# Designing an antibody against an AbiEi-domain transcriptional regulator

The target is a Pseudomonadota transcriptional regulator with an AbiEi antitoxin domain, from a type IV toxin-antitoxin system. The sequence used may cover only part of the protein.

Target: MDGNSRHQVIKRLQAGLPRGAPFDLATLSQFGVSPQLAAHYADGGWLVRLAHGVYAFRTMSSGSTVR

Starting antibody Fv: VH: EVQLVESGGGLVQPGGSLRLSCAASGFSITDYEIHWVRQAPGKGLEWVASISAYDDFISYADSVKGRFTISADTSKNTAYLQMNSLRAEDTAVYYCARQAYSISAGRLLSLYFDYWGQGTLVTVSS VL: DIQMTQSPSSLSASVGDRVTITCRASQSIGNNLAWYQQKPGKAPKLLIYSASTLQSGVPSRFSGSRSGTDFTLTISSLQPEDFATYYCQQNNYYTGTWTFGQGTKVEIK

Predicted complex (target, then binder):
Amino acid sequence: MDGNSRHQVIKRLQAGLPRGAPFDLATLSQFGVSPQLAAHYADGGWLVRLAHGVYAFRTMSSGSTVR
Amino acid sequence: EVQLVESGGGLVQPGGSLRLSCAASGFSITDYEIHWVRQAPGKGLEWVASISAYDDFISYADSVKGRFTISADTSKNTAYLQMNSLRAEDTAVYYCARQAYSISAGRLLSLYFDYWGQGTLVTVSS
Amino acid sequence: DIQMTQSPSSLSASVGDRVTITCRASQSIGNNLAWYQQKPGKAPKLLIYSASTLQSGVPSRFSGSRSGTDFTLTISSLQPEDFATYYCQQNNYYTGTWTFGQGTKVEIK
């Protein structure tokens, strides 16, 4: 998957998923996101990994209270 | 059936090293985080370290950082805890546990240990 | 870091008694709380996760509840096999660390 395709997927995720709540790999698969791609998004800073197979969007507020 | 079996505990002098093993069966360690939790004699539970073997996500308690190393061999379905520079306060029964999660309708994440091994005793004494 | 304050540290009770154990989190953790039972010489066993959900195979006399940052484990009618130490547990999943309460030992009166 090239870099342009990954940006289009991120935009779909941002439009379709809540900004303040976690989502798992089953939810991400509905958007065509494989476990490997989810890990890449976490490495790239688009997602925050909360636990194995559980992610959330990275917030712009550094140092926010953990929830 | 899900099982975790710890091994490698024993008696060791301060400053010594031990390697603990956590052999998993009934599930793949690539699908779950494995955690080490220890319990000093007569004391409560203390979290030590965790590994997600899929993406090599690793965490340590402050009390063991720099001295302990967690790792996994997915071909053997086994996690390891390498313990170096051991101290008397590291004396404990060491358990490994599998982490599970749930996400409720309120989108609240809950993380918990659904299966535990029976533990292996590490004694650090002169 | 999130601290878990468990009370009481021990209690004595008779078979048939209603037993209540409390954990308080130092900040909001939602329903991210589990309860474990540990018998002497044995590993902990999961009783309750997500504050109030019973793990499969756990007797219905066990229940969990939440009010804000206060969490309660209740044993409605204590049985001989329930004499054990109980721990609450949560984690700060943004930092990947775990916190247990200090434990509550339930002893025969």

The site spans a helix bearing Pro35 and Gln36, strand residues Arg49, Leu50, Ala51 and Val54, and loops containing Ala21 to Asp24 and His52. Numbering runs sequentially along each chain, without a standard antibody scheme.

All structures and binding effects here come from computer prediction, not laboratory measurement. Each design is compared with the incumbent, the best so far. Antibody residues are labelled heavy-chain or light-chain; other numbered residues belong to the target.

## Light-chain N92I

What happens when isoleucine replaces this CDR-L3 asparagine?

Prediction: The design ranks lower and is dropped. Light-chain Asn92 has no stable target contact, yet with isoleucine the complex cannot be modelled confidently. The contacts do not explain why, though a branched, nonpolar side chain might disturb the loop.

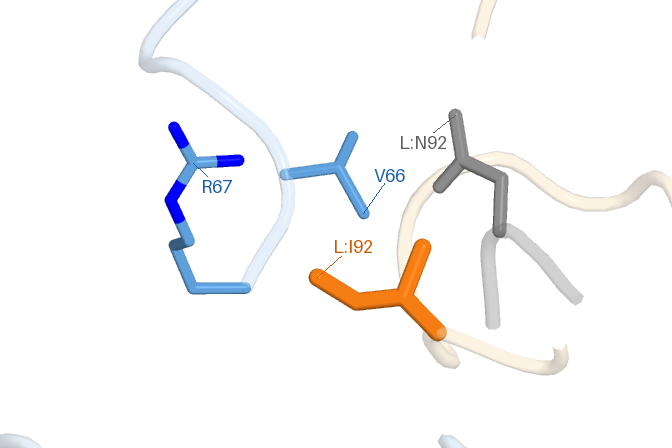
Light-chain N92I is overlaid on the earlier pose near Val66 and Arg67, with the old side chain gray, the new one orange and target residues blue. Dashes in these pictures mark polar contacts in a single prediction; the discussion ignores those that don't recur across predictions.

## Heavy-chain D31N

Does this CDR-H1 position need its negative charge?

Prediction: The swap is tolerated, with little change, and the incumbent stays. Aspartate and asparagine both hydrogen-bond to His52 through their backbone, which probably makes the side chain's charge unimportant.

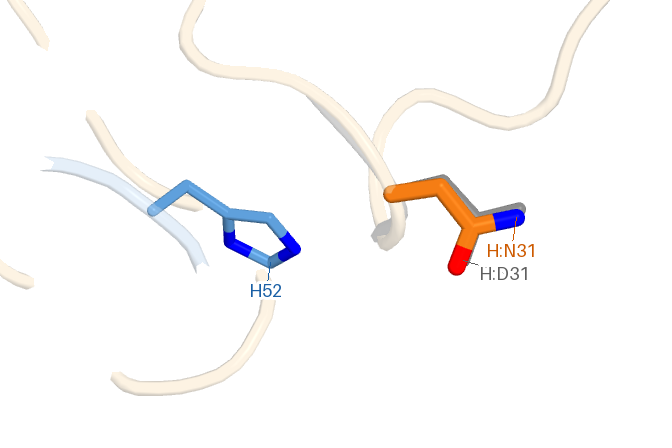
Heavy-chain D31N is shown with His52.

## Heavy-chain Y101G

How does CDR-H3 fare with glycine in place of this tyrosine?

Prediction: The calculation disfavors it, so tyrosine remains. Heavy-chain Tyr101 hydrogen-bonds to Asp24 and rests against both Asp24 and Val54. Glycine has no side chain for either job and may loosen the loop; the variant yields no reliable pose.

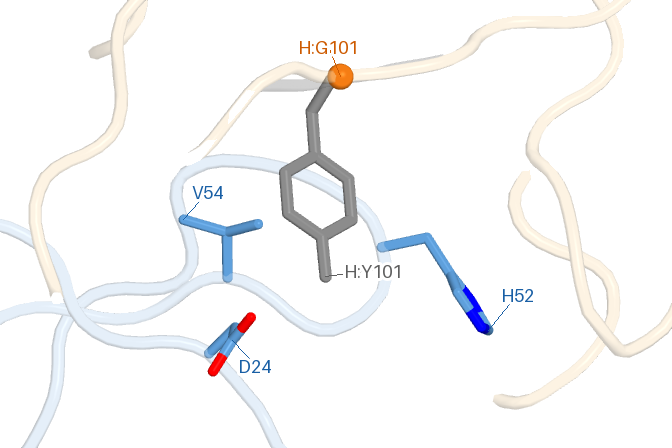
Heavy-chain Y101G is overlaid on the earlier pose near Asp24, His52 and Val54.

## Heavy-chain E33D

What if this CDR-H1 acid is one carbon shorter?

Prediction: The design is inferior by the score and is set aside. Heavy-chain Glu33 forms a salt bridge with Arg49, hydrogen-bonds to the His52 backbone and lies against that histidine. The aspartate variant has no dependable pose. In these surroundings, the shorter acid may struggle to hold both partners.

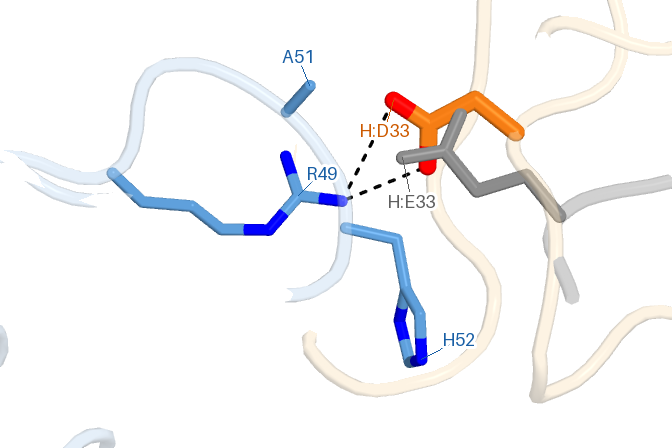
Heavy-chain E33D is shown with Arg49, Ala51 and His52.

## Heavy-chain S52D

What does an added acid in CDR-H2 do?

Prediction: It is predicted to be advantageous, and this design becomes the incumbent. Heavy-chain Ser52 hydrogen-bonds to Arg49 and His52. Aspartate forms a salt bridge with the positively charged arginine, keeps the histidine hydrogen bond and also packs against His52.

Meanwhile, heavy-chain Tyr54 loses its packing on Pro35 and its hydrogen bonds to the Pro35 and Gln36 backbone. The new interactions apparently outweigh those losses.

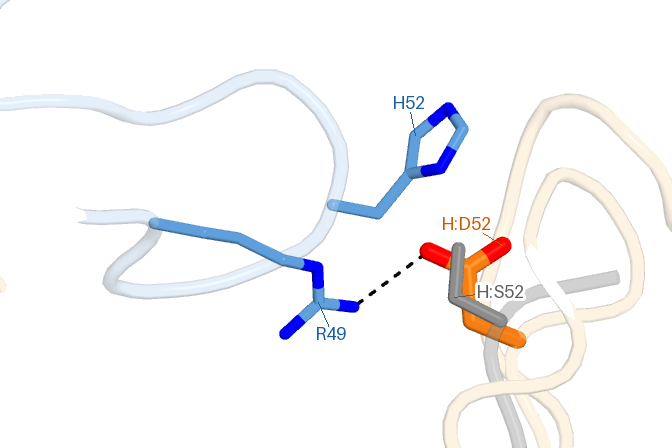
Heavy-chain S52D is shown with Arg49 and His52.

## Heavy-chain D52N

Can a neutral amide of similar shape stand in for that aspartate?

Prediction: The design ranks far lower, and aspartate stays. Asparagine can make hydrogen bonds but cannot reproduce the salt bridge to Arg49. No trustworthy pose emerges, so lost charge is a likely explanation rather than a demonstrated one.

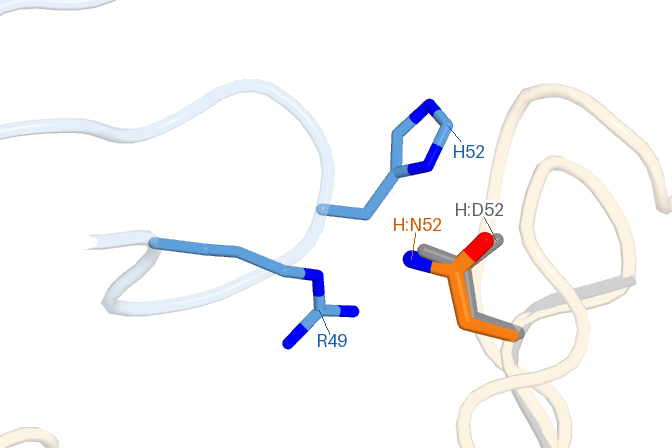
Heavy-chain D52N is overlaid on the earlier pose near Arg49 and His52.

## Heavy-chain D52E

What about keeping the charge and lengthening the side chain?

Prediction: The calculation strongly disfavors this swap, leaving the incumbent in place. The complex again lacks a convincing pose. Glutamate may be too long to meet Arg49 and His52 as aspartate does. Together, the variants suggest that this position suits a short side chain, preferably an acidic one.

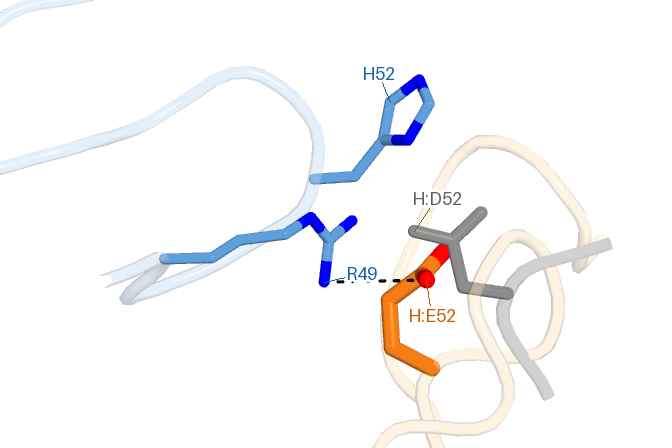
Heavy-chain D52E is shown with Arg49 and His52.

## Heavy-chain Y54F

What follows when this CDR-H2 ring loses its hydroxyl?

Prediction: The design is superior by the score and takes over as incumbent. Heavy-chain Tyr54 now packs only against His52, whereas phenylalanine also lies against Pro35 and Gln36. With its hydrogen bonds to the helix already gone, the hydroxyl may simply be keeping the ring from settling closer.

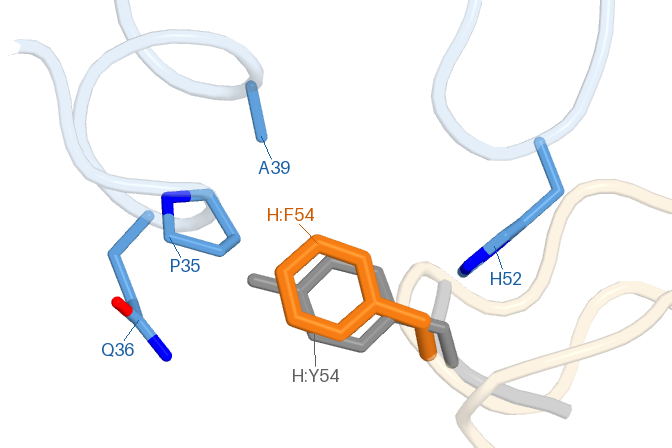
Heavy-chain Y54F is shown with Pro35, Gln36, Ala39 and His52.

## Heavy-chain E33D with S52D + Y54F

How does the shorter CDR-H1 acid fare on the present incumbent?

Prediction: This time the calculation favors it, and it is carried forward. Like glutamate, heavy-chain Asp33 makes the Arg49 salt bridge, bonds to the His52 backbone and packs against His52. The gains lie nearby: heavy-chain Thr30 recovers a backbone hydrogen bond to His52, and heavy-chain Asp52 now packs against Arg49.

The shorter acid may let the remodelled loops fit more closely, though it is unclear which earlier swap enables this. The same swap can have opposite outcomes in different surroundings.

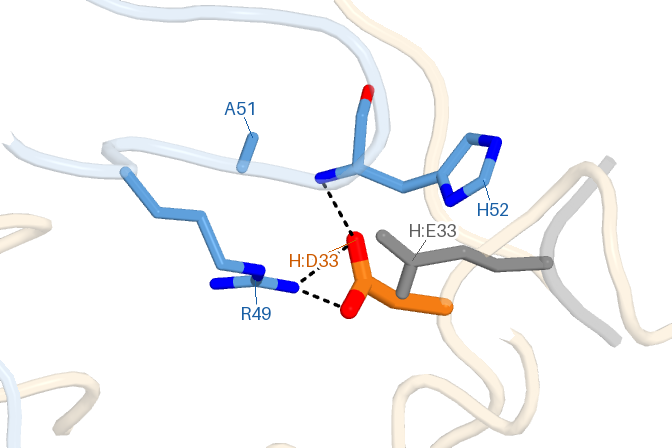
Heavy-chain E33D is shown with Arg49, Ala51 and His52.

## Heavy-chain G106S

What comes of giving this CDR-H3 glycine a small polar side chain?

Prediction: The ranking hardly moves, and the swap is not kept. Neither residue makes lasting contact with the target, and the loop seems to accommodate both.

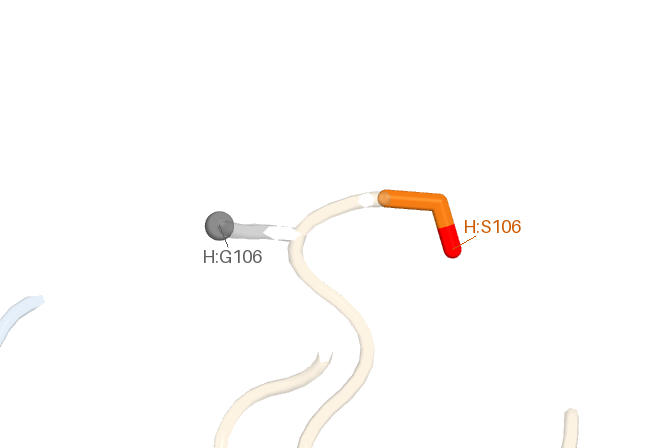
Heavy-chain G106S is shown with the old binder overlaid on the new pose and no target residue close enough to draw.

## Heavy-chain L109D

How does an aspartate do at this CDR-H3 position?

Prediction: It is predicted to be severely damaging, so leucine is retained. Heavy-chain Leu109 sits against Leu50 and Val54, while aspartate makes no steady contact. A charged group is probably a poor match for this hydrophobic patch.

The loop's contacts also shift: heavy-chain Ile103 trades Pro22 for Asp24, and heavy-chain Leu108 picks up Pro22 and Val54, evidently without compensating.

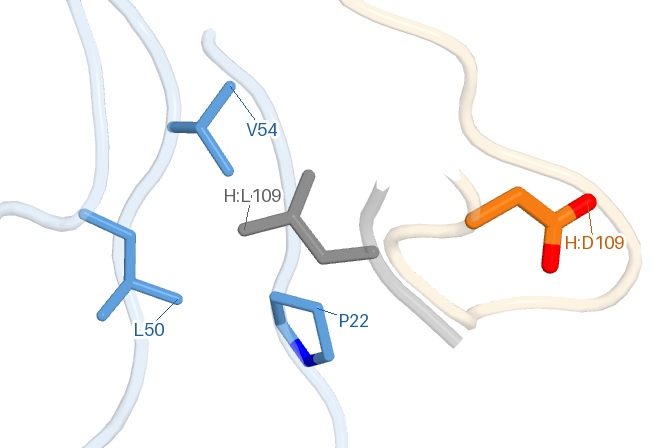
Heavy-chain L109D is shown with Pro22, Leu50 and Val54.

## Heavy-chain F54M

Can a flexible hydrophobic side chain do the ring's job?

Prediction: The design ranks lower and is discarded. Methionine keeps the His52 contact but gives up Pro35 and Gln36, and heavy-chain Asp55 loses its salt bridge to Arg49. Given the tyrosine result, this spot seems to prefer a side chain that is both flat and nonpolar.

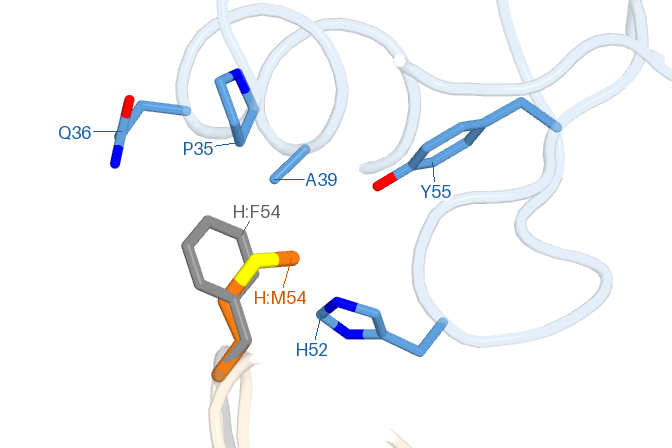
Heavy-chain F54M is shown with Pro35, Gln36, Ala39, His52 and Tyr55.

## Heavy-chain R107L

What if leucine replaces this CDR-H3 arginine?

Prediction: The swap is essentially neutral, and the incumbent stands. Arginine only grazes Ala21 and Pro22, while leucine packs against Ala21. That contact with a small side chain appears to add little.

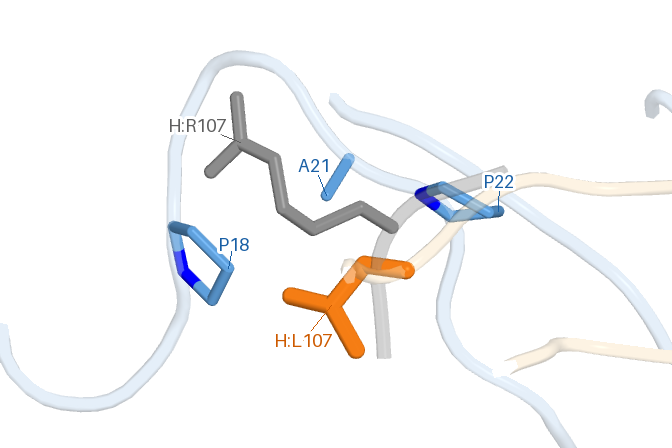
Heavy-chain R107L is shown with Pro18, Ala21 and Pro22.

## Light-chain Y94H

How does a smaller, more polar ring fare in CDR-L3?

Prediction: It is tolerated, ranking about level, but is not adopted. Tyrosine rests against Leu50, Ser61 and Gly63, whereas histidine merely brushes Leu50 and Ser64. The tyrosine's packing may therefore contribute little.

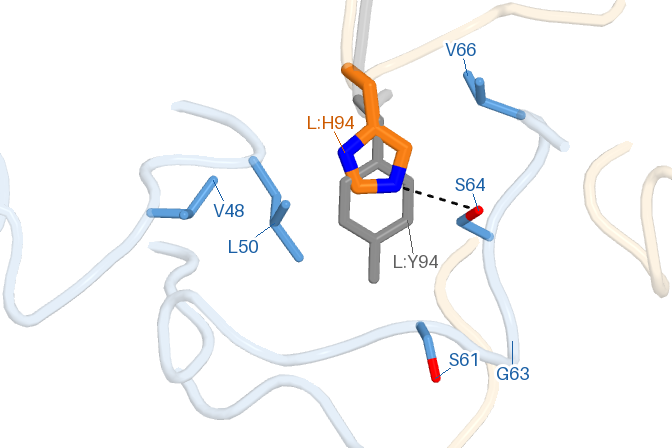
Light-chain Y94H is shown with Val48, Leu50, Ser61, Gly63, Ser64 and Val66.

## Heavy-chain L111F

What does a larger hydrophobic residue do at this CDR-H3 position?

Prediction: The design is far inferior by the score, and leucine stays. Phenylalanine preserves leucine's contact with Ala51 and adds Val54. However, heavy-chain Ile103 loses Pro22 and heavy-chain Leu109 loses Leu50, suggesting that the bulky ring displaces the rest of the loop.

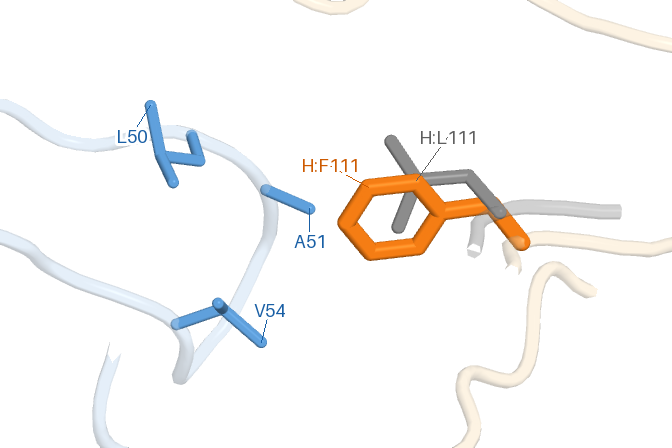
Heavy-chain L111F is shown with Leu50, Ala51 and Val54.

## What this target wants from a binder

The best design carries heavy-chain E33D + S52D + Y54F. It ranks far higher than the start, and its predicted interface is moderately confident.

Final antibody Fv: VH: EVQLVESGGGLVQPGGSLRLSCAASGFSITDYDIHWVRQAPGKGLEWVASIDAFDDFISYADSVKGRFTISADTSKNTAYLQMNSLRAEDTAVYYCARQAYSISAGRLLSLYFDYWGQGTLVTVSS VL: DIQMTQSPSSLSASVGDRVTITCRASQSIGNNLAWYQQKPGKAPKLLIYSASTLQSGVPSRFSGSRSGTDFTLTISSLQPEDFATYYCQQNNYYTGTWTFGQGTKVEIK

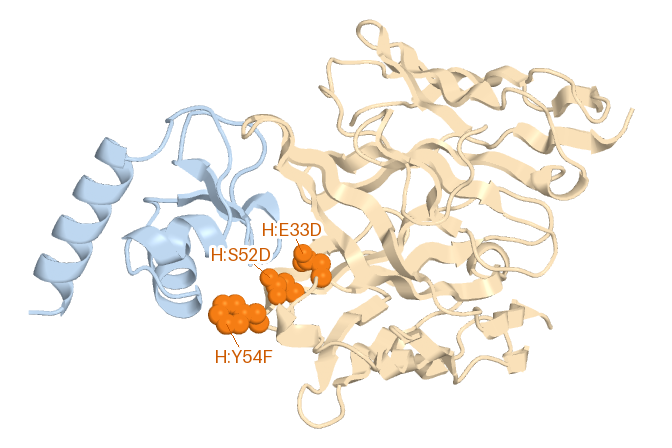
The final complex is shown with the target pale blue, the binder pale orange and side chains that differ from the start as orange spheres.

The predictions favor an acidic cluster around Arg49, formed by heavy-chain Asp33, Asp52 and Asp55, with the first two also holding His52. Heavy-chain position 52 does best with a short acid, while Asp33 helps only with the altered CDR-H2. Heavy-chain position 54 favors a nonpolar ring against Pro35, Gln36 and His52.

In CDR-H3, the calculations support keeping heavy-chain Tyr101 against Asp24 and Val54, Leu109 on the target's Leu50 and Val54, and Leu111 on its Ala51. Heavy-chain positions 31, 106 and 107 and light-chain position 94 accept the swaps tried.

They argue against light-chain Ile92 and, on the heavy chain, against asparagine or glutamate at 52, methionine at 54, glycine at 101, an acid at 109 and a bulky ring at 111.